Single-residue variants of a nanobody designed against a DUF2288 protein

The starting design is a 115-residue nanobody (VHH) modelled against a DUF2288 domain-containing protein from Gammaproteobacteria, with all of its CDR loops meeting the target. Every structure here, and every gain, loss or lack of change, is computed rather than measured.

Target sequence: MTEINSAGEPLSPADELRAKLVSDTARINWRELERFYAKGQVVLVSAELDLIETAAAVAQDDKQKVEAWIKSGELGGVMAETAQRWHDESYELWAVVVAPWVLVQDKSV

Starting design: QLQLVESGGGLVQAGGSMRLSCAASRNVGNATLGWHRQAPGKQRELVAKIKPSTTDYADSVKGRFTISRDNTKNTVYLQMNSLKVEDTAVYYCAAEFEIIDTDYWGQGTQVTVSS

Predicted structure:
């Protein structure tokens, strides 16, 4: 399905990806994500980053950007203590899937 | 930058125990952490690796070595018991980041097991 922009033109491939990632982003309970966490598939995205831009970079296999974020600490894993706290609190997060990864962000609505 | 620093190596008698540590300079929580070793004249080989849900060991060390991690300190450990002369090697810490298909390595620590 080809999306169009506000000017009536077909979206570029990058804009189509971004639009799809927006539509796939959901607020979800951490307990729904624990099975992915157990497999090492959950990536915590810093609140300082734009979740959609981050997901797009991962989807486009932009290793330079992703590596830079890992090195700066803006992308990483969920520490066991945090995961336990989110379990106990039934905590909600923003999440988007870029298979096999689940990117999550702890940011208020 | 991400740095991995091994410590705890040295000389030990056969049958003895030793604990290696590897400190990461930043959060490596979604990496596969592991220990590899390279004996003189041999290729580097996997010893143990740890993921959130699993651990995996080389057959030659099962039951003698235990890998563990302390998430509060970004540190991975290798407890080595019942050491044998053939365990003599340089032991390297590794962090494997599957999302970028990239591995980071420490400089290695020498373990020497004397008979």
């Amino acid at each position: 399905m080809t999306e169009i922009n506000s000017a009536g033109e077909p979206l570029s491939p990058a804009d189509e990806l971004r639009a799809k990632l927006v539509s796939d982003t959901a607020r979800i309970n951490w307990r729904e994500l624990e099975r992915f966490y157990a497999k090492g598939q959950v990536v915590l995205v810093s609140a300082e980053l734009d979740l959609i831009e981050t997901a797009a970079a991962v989807a486009q296999d932009d290793k330079q950007k992703v590596e830079a974020w890992i090195k700066s600490g803006e992308l990483g894993g969920v520490m066991a203590e945090t995961a336990q706290r989110w379990h106990d609190e039934s905590y909600e997060l923003w999440a988007v899937v870029v298979a096999p990864w689940v990117l999550v962000q702890d940011k208020s609505v | 930058q991400l740095q991995l620093v091994e410590s705890g190596g040295g000389l030990v008698q056969a049958g003895g125990s030793m604990r290696l540590s590897c400190a990461a300079s930043r959060n490596v929580g979604n990496a596969t952490l592991g220990w590899h070793r390279q004996a003189p004249g041999k290729q580097r080989e996997l010893v143990a690796k740890i993921k959130p849900s699993t651990t995996d060991y080389a057959d030659s060390v099962k039951g003698r070595f235990t890998i563990s991690r302390d998430n509060t300190k970004n540190t991975v450990y290798l407890q080595m018991n019942s050491l044998k002369v053939e365990d003599t090697a340089v032991y390297y810490c590794a962090a494997e980041f599957e999302i970028i298909d990239t591995d980071y390595w420490g400089q290695g620590t020498q373990v020497t097991v004397s008979s």

Numbering is sequential along each chain and follows no antibody scheme. CDR3 covers a largely hydrophobic patch: F97 lies against target I70, E98 against W101, I99 against V58, V66 and W101, and I100 against V66, E67 and I70. Binder Y104 hydrogen-bonds to target E67 and leans on K71. In CDR1, R26 also meets target K71, while N27 and N30 engage the target loop containing G76 and G77. S53 in CDR2 hydrogen-bonds to the backbone of target A38, and framework N71 touches target M79. Each variant adds one binder edit to the reference, the best design up to that point, and is compared with it.

(1) I100Y reduces predicted binding. The CDR3 isoleucine rests on a target helix at V66, E67 and I70, whereas the tyrosine variant cannot be placed on the target with confidence. A rigid ring with a polar tip may fit this surface less well than a compact aliphatic group. The starting design remains the reference.

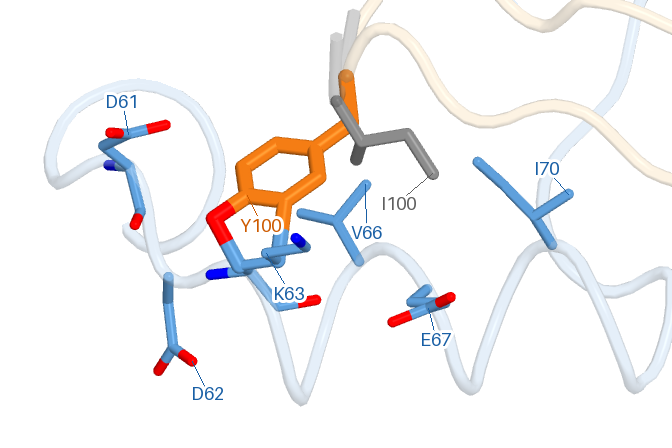
I100Y is shown with the old side chain in gray, the new one in orange, and target residues, including K63, V66, E67 and I70, in blue. The close-ups each come from a single predicted structure, whose polar contacts are dashed; some don't hold up in repeat predictions, and the text doesn't count them.

(2) N27Y underperforms in silico. In the reference, this CDR1 asparagine hydrogen-bonds to the backbone of target G77; with tyrosine, no reliable complex emerges. Glycine leaves the main chain accessible to a short amide, and the much longer tyrosine probably cannot reproduce that geometry.

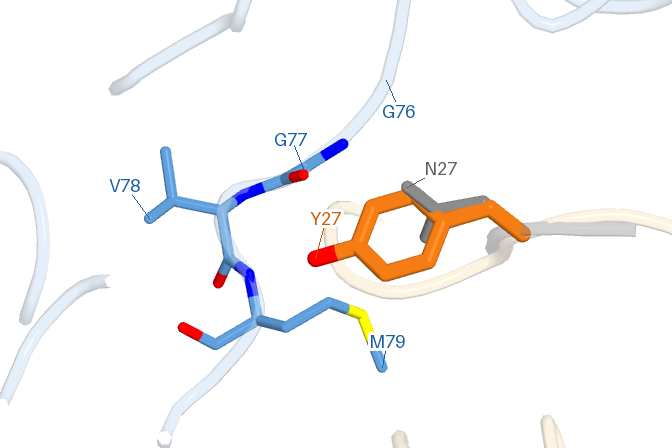
N27Y is laid onto the earlier design's pose beside target G76, G77, V78 and M79.

(3) E98A is inferior by the score. The CDR3 glutamate lies against target W101, a strand residue, and the alanine variant has no dependable pose. Although glutamate is charged, its methylene groups can cover part of an indole ring, and alanine may be too short to do so.

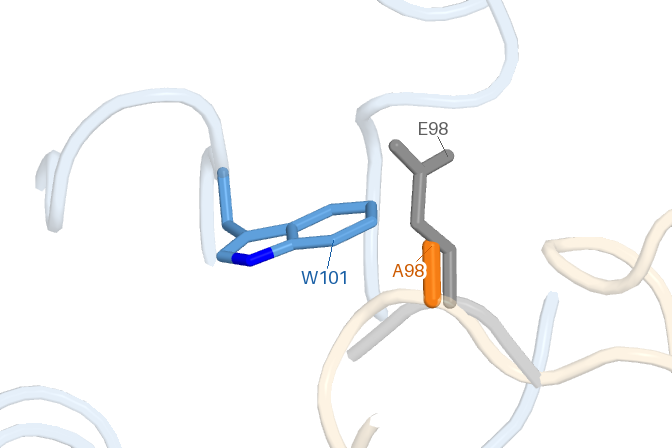
E98A is shown next to target W101.

(4) With E98I, predicted binding is reduced. Isoleucine might seem a natural partner for target W101, yet the glutamate's contact gives way to an uncertain placement of the binder. Taken with E98A, this suggests that the position benefits from glutamate's reach, flexibility or charge, and that hydrophobicity alone is no substitute.

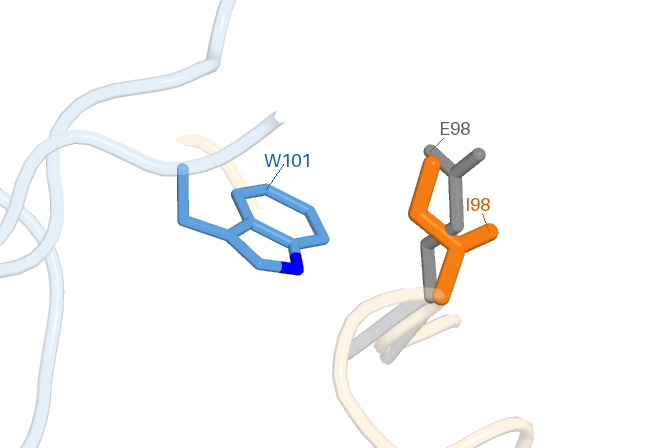
E98I is shown with target W101.

(5) I99L underperforms the reference in silico. Binder I99 sits among target V58, V66 and W101, where helical and strand residues form a shared nonpolar surface. Leucine has the same volume but yields no convincing pose, so the fit may depend on where the side chain branches.

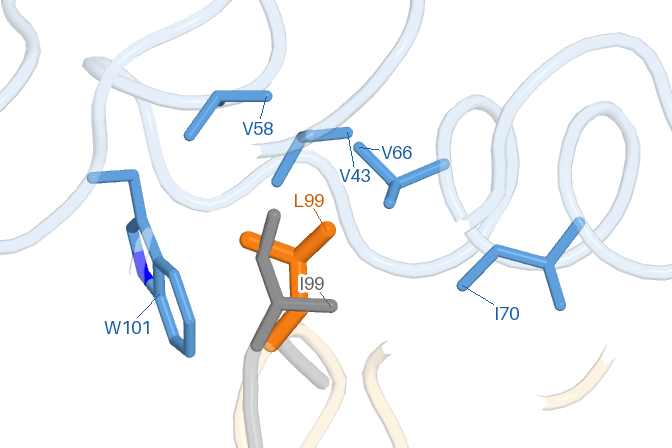
I99L appears among target V43, V58, V66, I70 and W101.

(6) N30G lowers predicted binding. The CDR1 asparagine lies over target G76 and G77, and without it the binding arrangement is poorly defined. Glycine removes the side chain and makes the backbone more flexible, either of which could weaken the loop's hold.

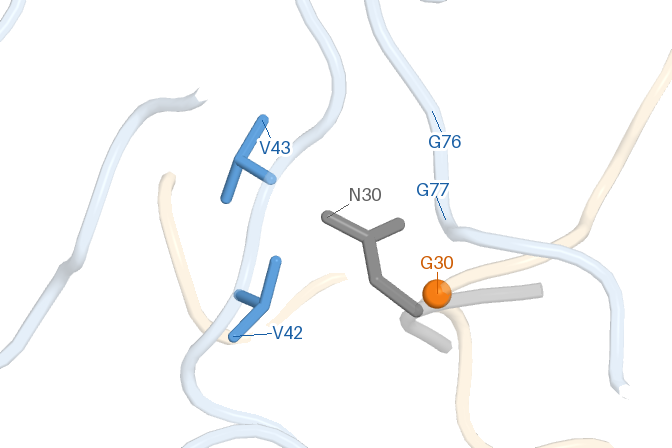
N30G is shown near target V42, V43, G76 and G77.

(7) F97R is inferior to the reference by the score. The CDR3 phenylalanine makes a nonpolar contact with target I70, while the arginine variant finds no trustworthy position. A positive charge probably suits this spot poorly, given the hydrophobic partner and the neighbouring target K71. The starting design is still the reference.

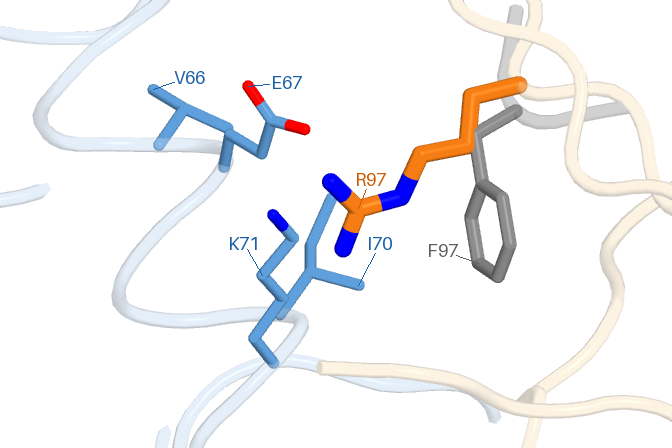
F97R is overlaid on the earlier design's pose with target V66, E67, I70 and K71.

(8) P52M greatly improves predicted binding. The CDR2 proline only grazes target Y37, A38 and G40, whereas methionine settles against Y37 and G40. Its flexible thioether side chain suits aromatic neighbours and plausibly fills space that proline cannot reach. Contacts also appear elsewhere: binder Q1 forms a backbone-to-backbone hydrogen bond with target K71, binder R26 meets target S72, and binder N27 meets target G76. Part of the gain may therefore come from better seating of the whole nanobody. This variant becomes the reference.

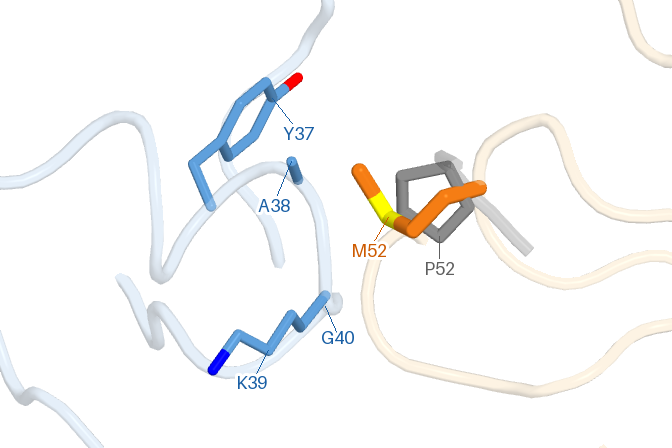
P52M is shown beside target Y37, A38, K39 and G40.

(9) I99T is far inferior by the score. Isoleucine's contacts with target V58, V66 and W101 give way to a complex that cannot be modelled reliably. Threonine keeps the β-branch but is smaller and carries a hydroxyl, so branching alone appears insufficient in these nonpolar surroundings.

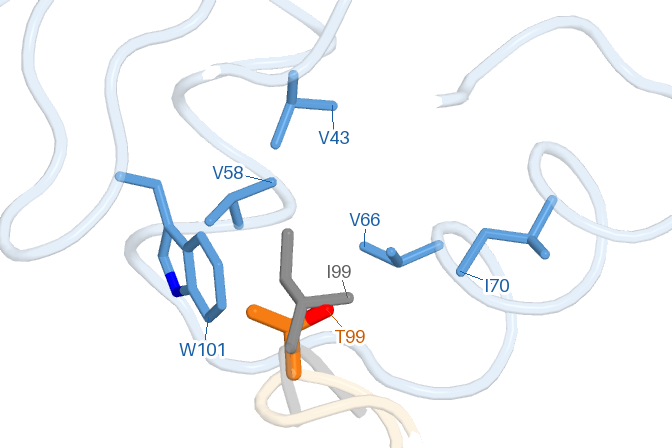
I99T is laid onto the earlier design's pose among target V43, V58, V66, I70 and W101.

(10) I100W underperforms in silico by a wide margin. The isoleucine fits against target V66, E67 and I70, but tryptophan leaves the binder without a credible pose. As with tyrosine, the likely difficulty is accommodating a broad ring on this face of the helix.

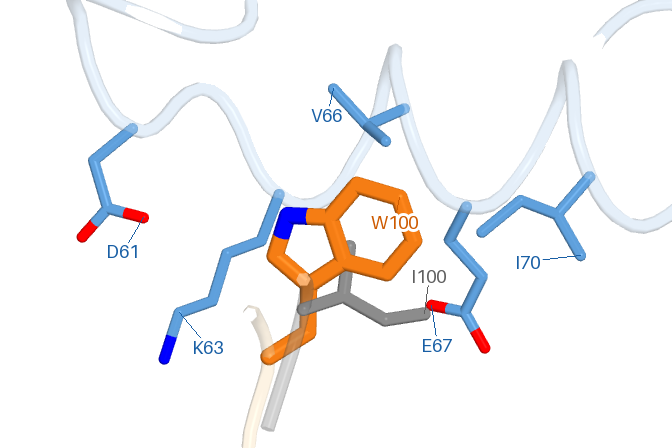
I100W is superimposed on the earlier design's pose near target D61, K63, V66, E67 and I70.

(11) With K51D, predicted binding is sharply reduced. The CDR2 lysine only brushes target K39 and G40, and aspartate makes no consistent target contact. An acid might be expected to pair with target K39, but no such pairing is seen. The loss of such light contacts does not explain the size of the effect.

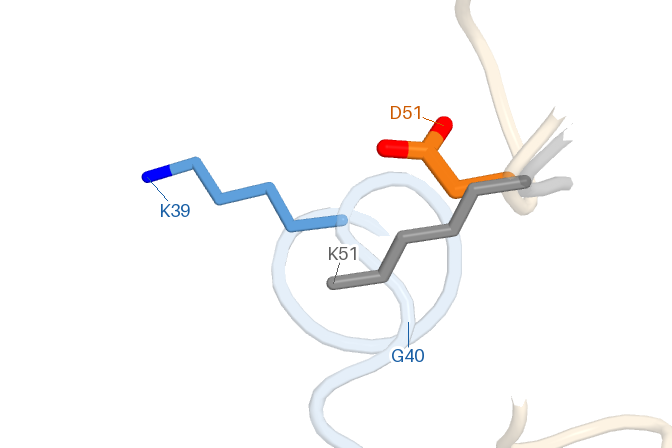
K51D is shown with target K39 and G40.

(12) I99Y strongly reduces predicted binding. Where isoleucine nestles against target V58, V66 and W101, tyrosine gives no well-defined complex, perhaps because it is too bulky. An isomer, a smaller polar residue and an aromatic residue all fall short here, which points to a need for both shape and hydrophobicity.

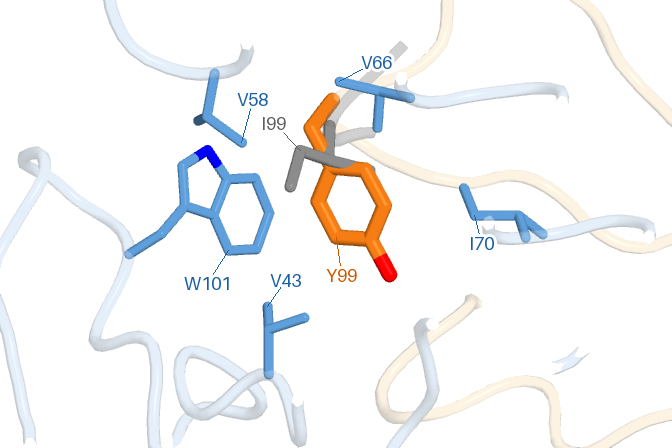
I99Y is overlaid on the earlier design's pose with target V43, V58, V66, I70 and W101.

(13) K51T markedly underperforms in silico. Lysine's contact with target K39 and G40 is marginal, yet the threonine variant cannot be positioned with any assurance. Since both an acidic and a neutral replacement are costly, lysine's charge or length may support CDR2 in a way the contacts do not reveal. The reference still carries only P52M.

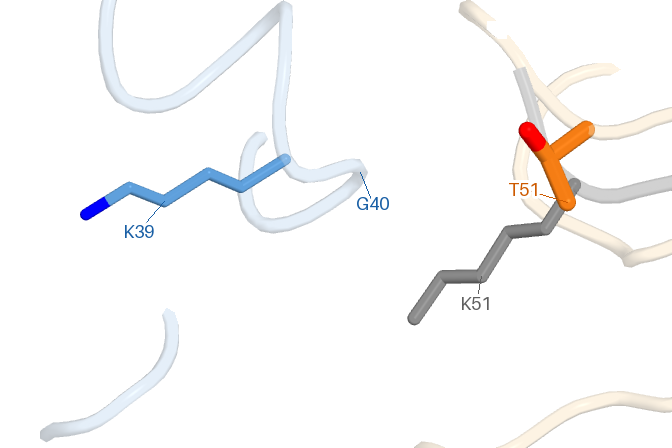
K51T appears beside target K39 and G40.

(14) E96Y is superior by the score. Neither glutamate nor tyrosine at this CDR3 position has a persistent contact with the target, although binder N30 regains a contact with target G76 that was present in the starting design. The benefit may be indirect, through loop conformation or removal of a negative charge, but the contacts leave the cause open. E96Y joins P52M in the reference.

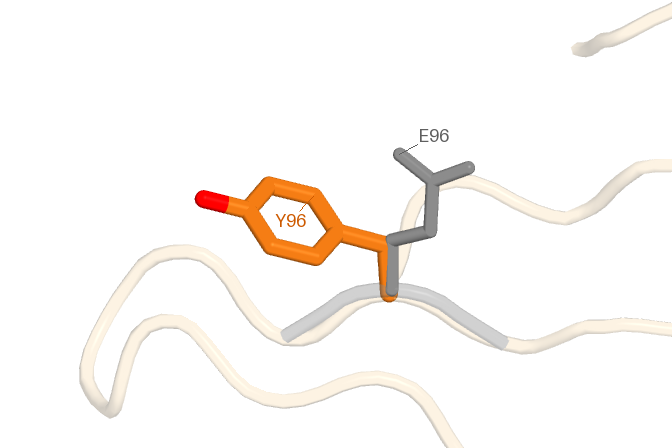
E96Y is shown with no target residue close enough to be drawn.

(15) I100R is inferior by the score, and by a large margin. In the current reference the isoleucine touches target K63 as well as V66, E67 and I70; with arginine, the pose is unresolved. Any attraction to target E67 seems unable to make up for the lost fit. Like the aromatic replacements, arginine is larger and more polar than isoleucine, consistent with a preference for a compact aliphatic group.

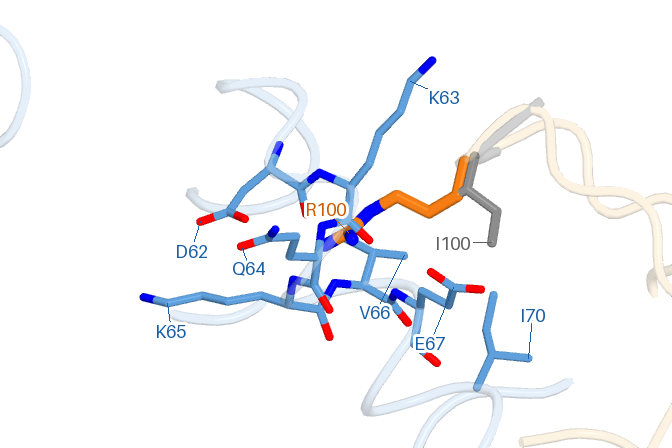
I100R is laid onto the earlier design's pose near target residues including K63, V66, E67 and I70.

(16) G29P leaves predicted binding much reduced. The CDR1 glycine makes only glancing contact with target G77, and proline rests on it more fully. However, binder N27 loses its hydrogen bond to the G77 backbone and its contacts with target G76 and G77, meeting M79 instead. Proline's constrained backbone probably reshapes the loop, so that a local gain costs a neighbour its more valuable interactions.

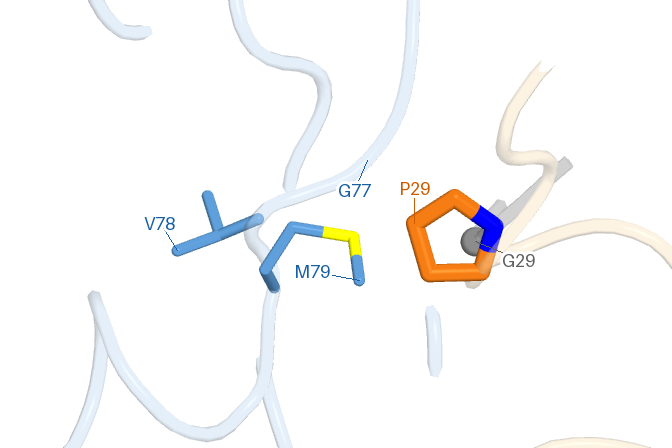
G29P is shown against target G77, V78 and M79.

(17) With T102Q, predicted binding is essentially unchanged. Threonine and glutamine both just skim target E67, suggesting that this CDR3 position is peripheral and accepts either polar side chain. The edit is not carried forward.

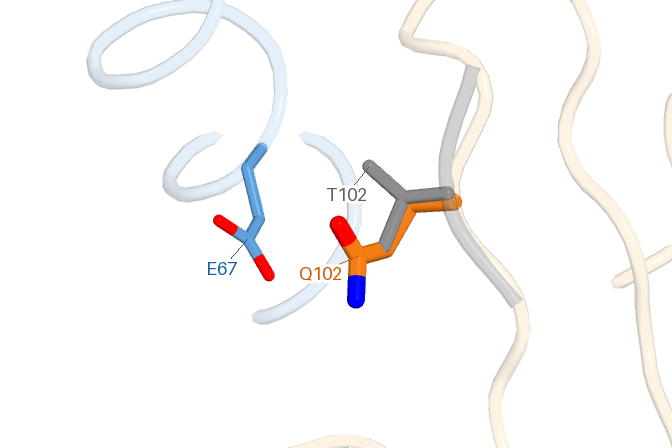
T102Q is shown near target E67.

(18) G29V outperforms the reference in silico. Where glycine scarcely reaches target G77, valine lies along G77, V78 and M79. Binder N30 exchanges its contacts with target G76 and G77 for a hydrogen bond to the backbone of target V42, and binder N27 keeps its bond to G77. The contrast with proline suggests that added nonpolar surface helps here provided N27 stays in place. The edit is retained.

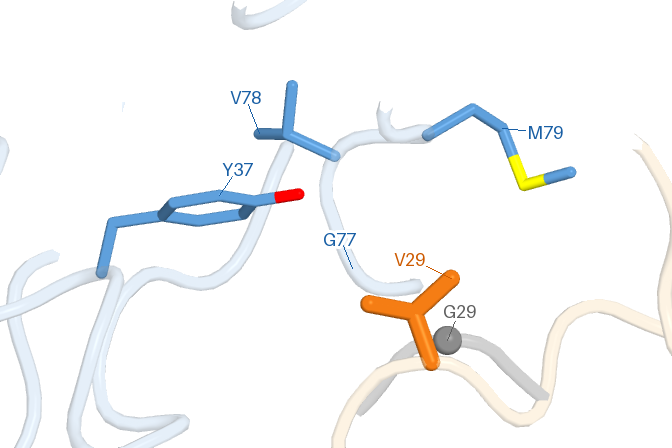
G29V is shown with target Y37, G77, V78 and M79.

The best design overall combines G29V, P52M and E96Y. It is far superior to the starting design by the score, and its interface is predicted with confidence.

Final design: QLQLVESGGGLVQAGGSMRLSCAASRNVVNATLGWHRQAPGKQRELVAKIKMSTTDYADSVKGRFTISRDNTKNTVYLQMNSLKVEDTAVYYCAAYFEIIDTDYWGQGTQVTVSS

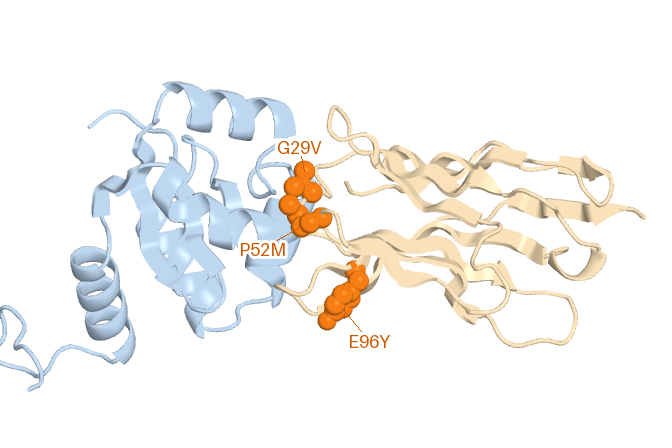
The whole final complex is shown with the target in pale blue, the binder in pale orange, and the side chains that differ from the start as orange spheres.

Against this target, the predictions favor a binder whose CDR3 closely matches the patch formed by target V58, V66, I70 and W101. That means phenylalanine at binder position 97, glutamate at 98 and isoleucine at both 99 and 100, with Y104 hydrogen-bonding to target E67 alongside. In CDR1, they favor short amides at 27 and 30 that bond to the target backbone at G77 and V42, and a small branched hydrophobic residue at 29 facing target G77 to M79. In CDR2, they favor a long, flexible nonpolar side chain at 52, here methionine, against target Y37 and G40. Binder K51 and Y96 are also preferred despite little or no direct contact, while position 102 accepts threonine or glutamine.

The edits to avoid, by the same predictions, are aromatic or polar replacements at binder 99 and 100, even leucine at 99, arginine at 97, and alanine or isoleucine at 98. Outside CDR3, they are aspartate or threonine at 51, tyrosine at 27, glycine at 30, and proline at 29, which in the model draws binder N27 away from the target backbone.